# Designing a minibinder against a heme ABC transporter ATP-binding protein

The target is the ATP-binding protein of a heme ABC transporter from Flavobacteriales, or possibly one domain of it. The site is formed from loops, helices and a little strand, and the binder is a helical protein of 80 residues.

Target sequence: MIEALQVSFKAKDTFLINNIDFSCQNGEFIAVLGPNGAGKSTFLSLLADELHQPGNRILLKECEYPKWCKKTLPKHKAKFSQSFNTDIPLQVEDVVMMGRYPYFEHTPSEEDKKAIQHSMECIDVCPLQHREYNHLSGGEKQRVHLARVLSQLNNPIENKLLFLDEPLNNLDVLHQHKILDLIKEFTRQGNTAIVVIHDLNIAAQYADRILLLNKGEKVLYDTPEKVLTQETISQVYKFPCIVTKNPVNNAPLIIFGV

Starting binder: RKRIIKLIKFLSSINNEEEIEEHKDEIKEDIEELIKEYLKEDNYEKYSKILKKIFENIDKFSEFILKLFFILVYILKLSK

In silico complex, binder last:
Amino acid sequence: MIEALQVSFKAKDTFLINNIDFSCQNGEFIAVLGPNGAGKSTFLSLLADELHQPGNRILLKECEYPKWCKKTLPKHKAKFSQSFNTDIPLQVEDVVMMGRYPYFEHTPSEEDKKAIQHSMECIDVCPLQHREYNHLSGGEKQRVHLARVLSQLNNPIENKLLFLDEPLNNLDVLHQHKILDLIKEFTRQGNTAIVVIHDLNIAAQYADRILLLNKGEKVLYDTPEKVLTQETISQVYKFPCIVTKNPVNNAPLIIFGV
Amino acid sequence: RKRIIKLIKFLSSINNEEEIEEHKDEIKEDIEELIKEYLKEDNYEKYSKILKKIFENIDKFSEFILKLFFILVYILKLSK
């Protein structure tokens, strides 16, 4: 899916990302973890081609971003970003429809209408479809933007890529797990998701592999069991922890404490 | 109407700030013209202010593009 070699990003003589090698396969749920300031969002933006610095080489499906057809690329990859406030009065269905503009020239097709409807159904957005976006809670806005991104990727193309930057913020535990289950199902279909997550125990449960960052550098990139160890996590997060087995799902369970 | 959709589709094809930098002033002027063409005079200053703030915050590219989509889709609805 993605091949990234010696990726760096320097701002004002400081490396925000320093020499990271990264690759992922089709069908993977990859969690990006690390302390605040570790470079998680910056690295995600570099992988998504939202940030660029000369000398970095990033291949999406064996093709460098500058060589991708610009009209086709939005059908193969999408990036979720946190919701925002606005004074512009749009209905939820209008926001979800934004994901379909790559697919039509003048008027949405029946296929576009089905994709929008399906995407809203997947994340329980249908009851909200006629409400104004401005009047939604932060969590409702986040679900609307996830529906928009899903509508953008609702096509028969194989091996699509979804970037999600902190998609779980401001959500209760029920909605967090609904989103994670949806992303996991997306990857079971042969697609790839790269997700910035703060909660180590969520990453342990859902991720196929974890990229652990610290101070703009890769600490480890491996399975949850190999990354989420007492020594590694206590050193990187600079706080004591133990790691045990989660009795519900057998994944690593990280318990911070003194 | 076609002009608005063409601009939306162009923005959906742009990946990063470098790609938009060459067209930044042209895009801003195009949207300002559309605001004047399709919005009531009472709203010109309001939406011009919103647009100005959007272009001051390009460093969050996904958010920048999405905010432009909100304005353009709103104008598109009014054009119907």

The binder's fourth helix lies across the target's Phe84, Ile88, Leu90 and Met98. Its first helix meets target Tyr101 through His106, and the following loop and second helix reach Asp49, Glu50 and His52.

All structures and outcomes here are computed, and none has been checked by experiment. Each design is made from, and compared with, the current lead, initially the starting binder.

## Design 1: Glu18→Met and Phe70→Tyr

The modelled interface deteriorates, so neither mutation is kept. Binder Met18 still touches target His52 but lacks the glutamate's hydrogen bond. Binder Tyr70 occupies the same largely hydrophobic pocket as the phenylalanine and adds a hydrogen bond to target His145. Burying a hydroxyl may cost more than that bond repays, though either mutation could be responsible.

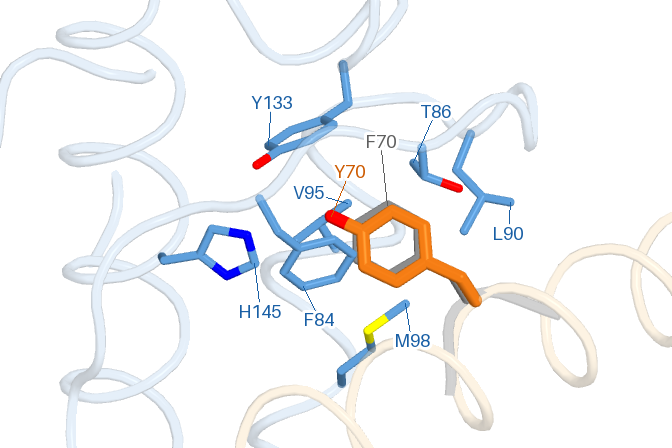
Binder Phe70→Tyr, old side chain gray and new orange, with target residues including Phe84, Met98 and His145 in blue. Each close-up shows one of several predicted models, with close polar atoms joined by dashes; the text goes by what most predictions agree on, which may be fewer bonds.

## Design 2: Ile50→Lys and Ile71→Leu

Predicted binding is stronger, and this becomes the current lead. Binder Ile50 only grazed target Asp87 and Ile88, whereas lysine forms a salt bridge with Asp87. Binder Leu71 keeps the contact with target Ile88, while Phe70 loses it. Charge pairing or better packing could explain the gain.

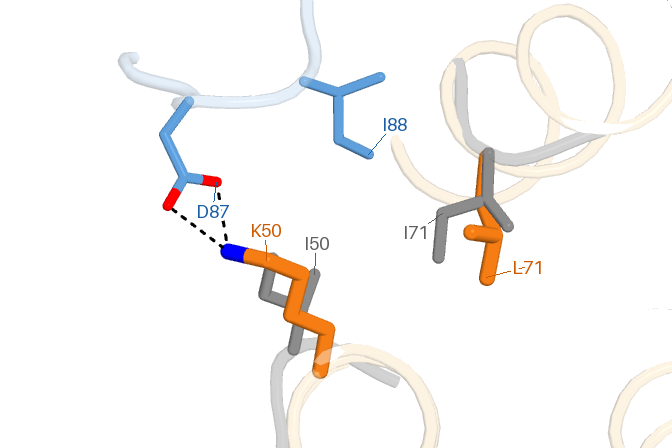
Binder Ile50→Lys and Ile71→Leu with target Asp87 and Ile88.

## Design 3: Ser12→Thr and Ser13→Ile

Predicted binding is essentially unchanged, and the lead stays. Binder Thr12 rests against target Pro102 as serine did, and Ile13 extends the contact with target Lys70 to Lys71. Neighbouring first-helix residues lose packing against target Tyr101 and Phe104, perhaps cancelling any benefit.

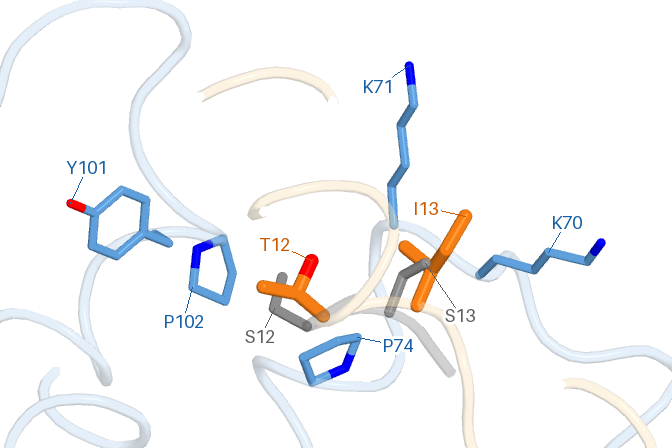
Binder Ser12→Thr and Ser13→Ile with target Lys70, Lys71 and Pro102.

## Design 4: Asn16→Gly and Phe70→Leu

The modelled interface deteriorates sharply, and both mutations are dropped. Binder Asn16 hydrogen-bonded to target Asp49, including its backbone, and glycine has no side chain to do so. Binder Leu70, smaller than phenylalanine, no longer reaches target Tyr133 or His145. A lost polar anchor and an underfilled pocket are both plausible causes.

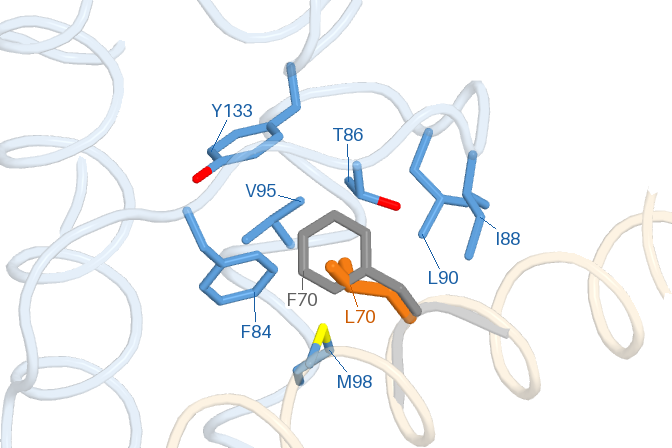
Binder Phe70→Leu with target Phe84, Leu90, Val95, Met98 and Tyr133.

## Design 5: Arg1→Ser and Phe69→Met

Predicted binding is improved, making this the current lead. Binder position 1 has no lasting target contact with either residue, and position 69 lies against target Met98 before and after. Flexible methionine may fit more comfortably than a rigid ring, but the contacts do not explain the gain.

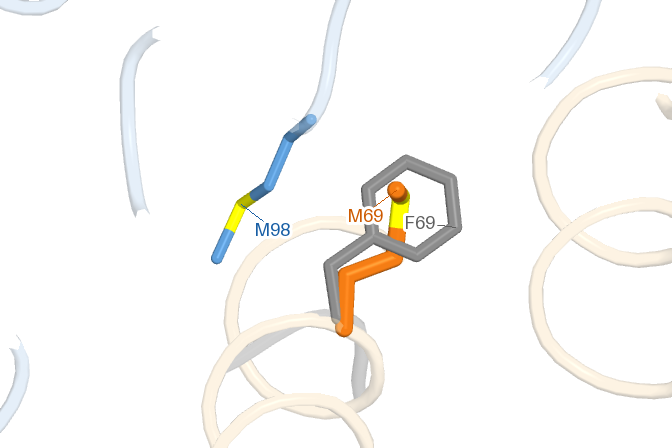
Binder Phe69→Met with target Met98.

## Design 6: Lys67→Leu and Met69→Ile

The modelled interface holds level, so the lead remains. Binder Leu67 takes over the lysine's contact with target Phe84, and Ile69 still meets target Met98. Both spots appear to accept a branched hydrocarbon side chain.

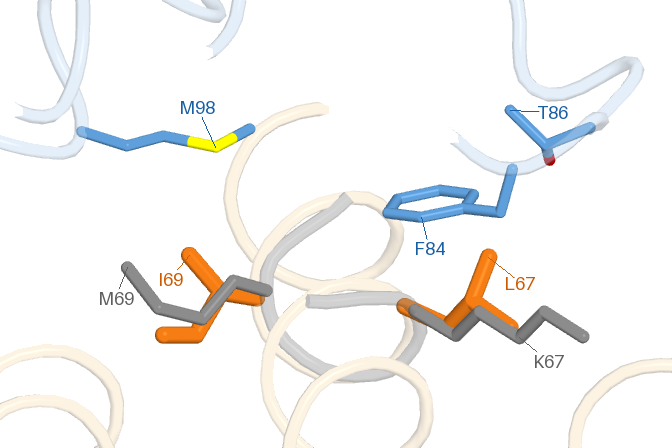
Binder Lys67→Leu and Met69→Ile with target Phe84, Thr86 and Met98.

## Design 7: Glu19→Asp and Ser62→Lys

Predicted binding barely moves, and neither mutation is adopted. Like the glutamate, binder Asp19 pairs with target Lys70 while sitting near the similarly charged Asp49. Binder Lys62 replaces hydrogen bonds to target Glu50 and Ser81 with a salt bridge to Glu50, apparently an even trade.

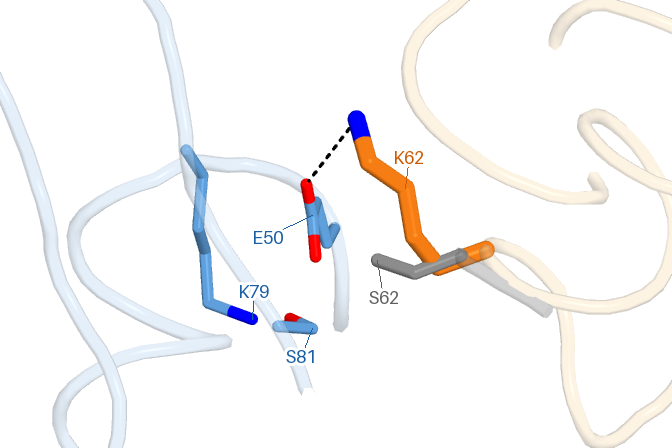
Binder Ser62→Lys with target Glu50, Lys79 and Ser81.

## Design 8: Ser12→Thr and Val73→Met

The lead stands, with predicted binding unchanged. Binder Thr12 again meets target Pro102. Binder Met73 retains valine's contacts with target Leu90, Met98 and Tyr101 and also reaches Asp94, but binder Tyr74 loses Leu90. The longer side chain seems merely to redistribute the packing.

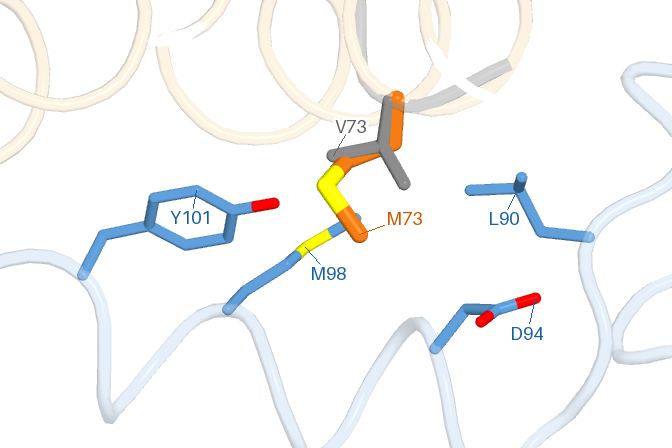
Binder Val73→Met with target Leu90, Asp94, Met98 and Tyr101.

## Design 9: Asn15→Gln and Glu18→Gln

The modelled interface is about as good as before, and the lead is retained. Binder Gln15 keeps a hydrogen bond to target Lys77 but exchanges Asp49 for Leu73. Binder Gln18 only brushes target His52. The glutamate's hydrogen bond thus looks dispensable, casting more suspicion on Tyr70 in design 1.

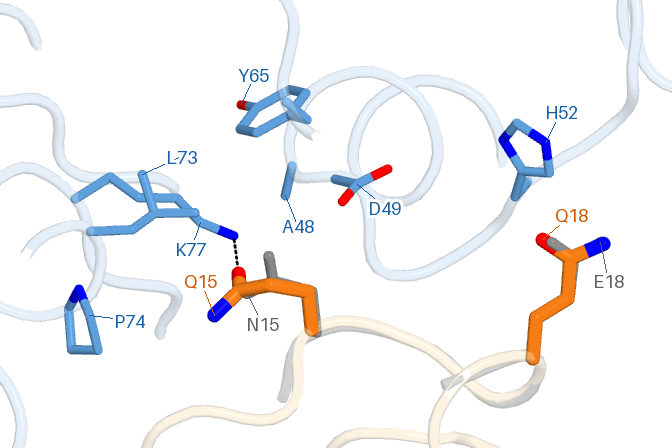
Binder Asn15→Gln and Glu18→Gln with target Asp49, His52, Leu73 and Lys77.

## Design 10: Ser12→Thr and Tyr47→Phe

Predicted binding stays similar, and the pair is set aside. Binder Thr12 preserves the target Pro102 contact. Binder Tyr47 only skimmed target Ile88 and Pro89, so losing that touch with phenylalanine probably costs little.

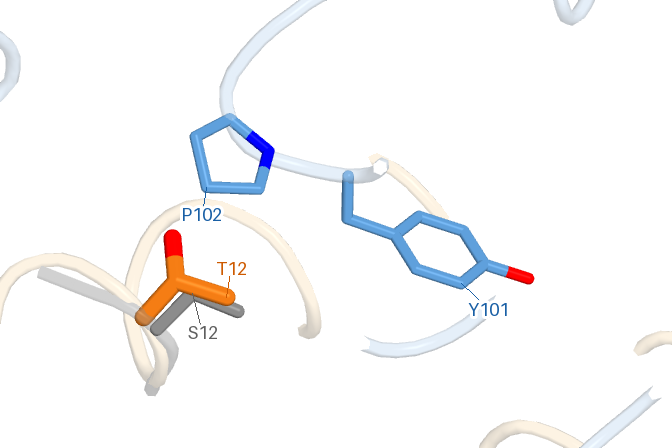
Binder Ser12→Thr beside target Tyr101 and Pro102.

## Design 11: Ser12→Thr and Asn43→Glu

Here predicted binding is unchanged, as is the lead. Binder position 43, in the third helix, makes no steady target contact in either form. Threonine's extra methyl at binder position 12 finds no partner beyond target Pro102.

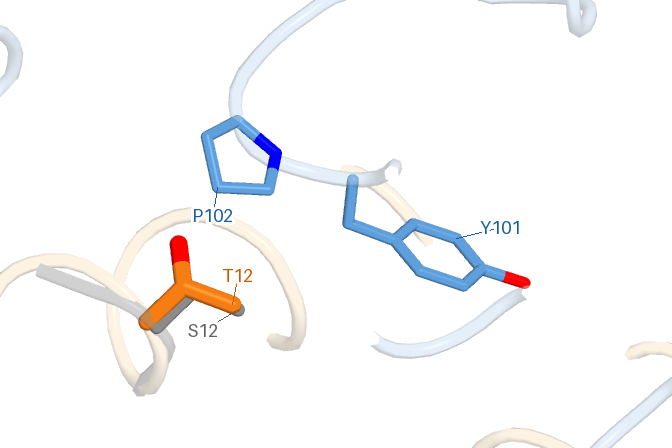
Binder Ser12→Thr with target Tyr101 and Pro102.

## Design 12: Ile8→Tyr and Lys67→Thr

Predicted binding is much weaker, and the design is discarded. Binder Tyr8 keeps isoleucine's contact with target Tyr101 and reaches Met98, hydrogen-bonding to its backbone. Short Thr67 largely loses target Phe84. Elsewhere, binder Ser12 leaves target Pro102 and Asn16 loses a hydrogen bond to Asp49. The bulky tyrosine may displace the first helix and its loop, although Thr67 could share the blame.

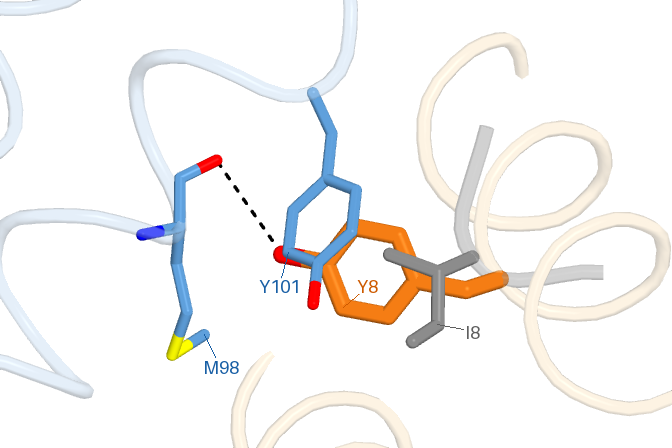
Binder Ile8→Tyr with target Met98 and Tyr101.

## Design 13: Lys2→Asp and Lys67→Gln

The modelled interface shows no real change, so the lead continues. Binder Asp2 hydrogen-bonds to target His106, which lysine simply leaned against. Binder Gln67 maintains the contact with target Phe84, suggesting that this position needs no positive charge.

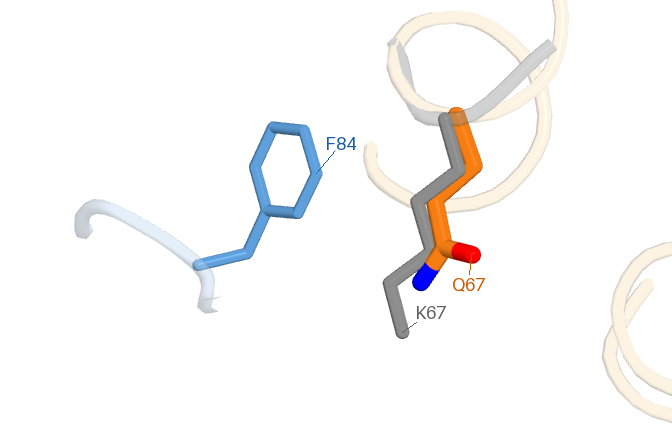
Binder Lys67→Gln with target Phe84.

## Design 14: Lys50→Ile and Lys67→Gln

Predicted binding is comparable, and the lead keeps both lysines. Binder Gln67 still meets target Phe84. Restoring binder Ile50 gives up the salt bridge to target Asp87, but Ile50 and Phe70 now contact Ile88. Hydrophobic packing may compensate, so the bridge is not clearly the source of design 2's gain.

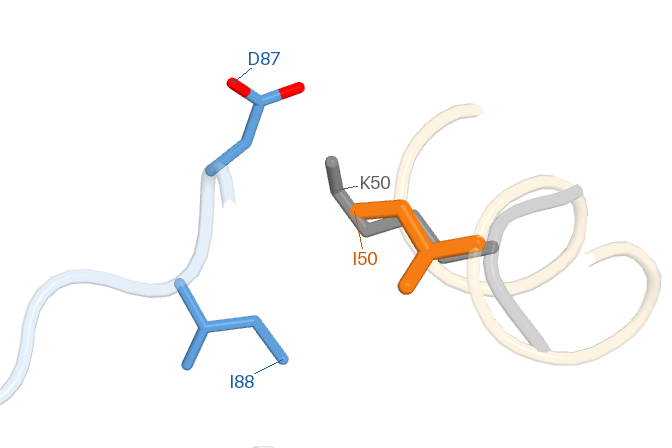
Binder Lys50→Ile with target Asp87 and Ile88.

## Design 15: Ser12→Thr and Leu51→Asn

Predicted binding neither rises nor falls appreciably, leaving the lead in place. Binder Thr12 sits against target Pro102 as serine does. Neither residue at binder position 51 steadily touches the target, which may explain why the polar swap is tolerated.

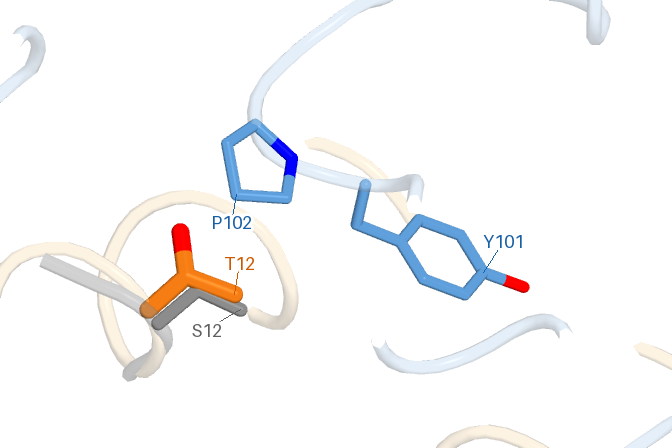
Binder Ser12→Thr near target Tyr101 and Pro102.

## Design 16: Ser62→Ala and Leu66→Phe

The modelled interface is about even with the lead, which is kept. Binder Ala62 trades hydrogen bonds to target Glu50 and Ser81 for contact with Phe84. Binder Phe66 retains target Phe84, leaves Arg148 and gains Thr86, Tyr133 and His145. Binder Lys67 and Phe70 lose Phe84, so the new ring may be competing with its neighbours.

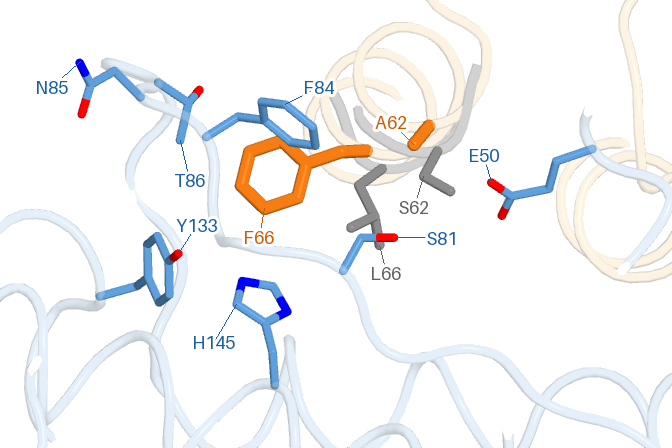
Binder Ser62→Ala and Leu66→Phe with target Glu50, Ser81, Phe84, Tyr133 and His145.

## Design 17: Lys50→Ile and Val73→Ile

Predicted binding is unchanged, and neither mutation is carried forward. Binder Ile50 again swaps target Asp87 for Ile88. Binder Ile73 touches the same target residues as valine, Leu90, Met98 and Tyr101, while binder Tyr74 loses Leu90. Extra bulk here brings no evident advantage.

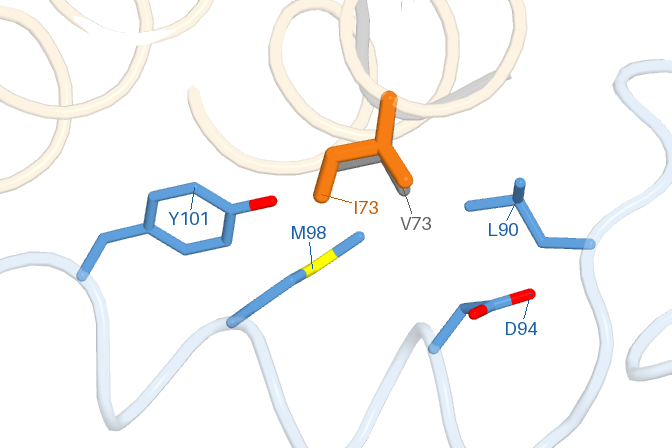
Binder Val73→Ile with target Leu90, Asp94, Met98 and Tyr101.

## What this target wants from a binder

The best overall is design 5, carrying Arg1→Ser, Ile50→Lys, Phe69→Met and Ile71→Leu. Its interface is confidently modelled, and its predicted binding is stronger than the starting binder's.

Final binder: SKRIIKLIKFLSSINNEEEIEEHKDEIKEDIEELIKEYLKEDNYEKYSKKLKKIFENIDKFSEFILKLMFLLVYILKLSK

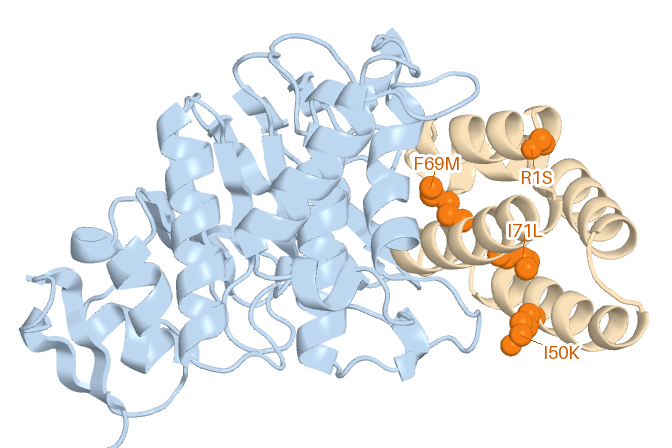
The final complex, target pale blue and binder pale orange, with side chains that differ from the start as orange spheres.

The predictions favor a hydrophobic fourth helix centred on binder Phe70, in the pocket lined by target Phe84, Leu90, Val95, Met98, Tyr133 and His145. Around it, the binder accepts leucine or phenylalanine at 66, methionine or isoleucine at 69, and valine, isoleucine or methionine at 73. Binder Leu71 and Tyr74 cover target Ile88, and Ile8 meets target Tyr101.

At the polar rim, the favored model has binder Asn16 bonded to target Asp49, Lys9 to the backbone of target Tyr101 and Phe104, and Lys77 paired with target Asp94. Binder positions 9, 74 and 77 were never varied. Binder position 50 accepts lysine or isoleucine, and 67 accepts lysine, leucine or glutamine.

The predictions argue against tyrosine or leucine at binder position 70, glycine at 16, tyrosine at 8 and threonine at 67, with weaker suspicion on methionine at 18. Each came paired with another mutation, so these cautions are inferences. An added hydrogen bond or salt bridge does not reliably improve the modelled interface.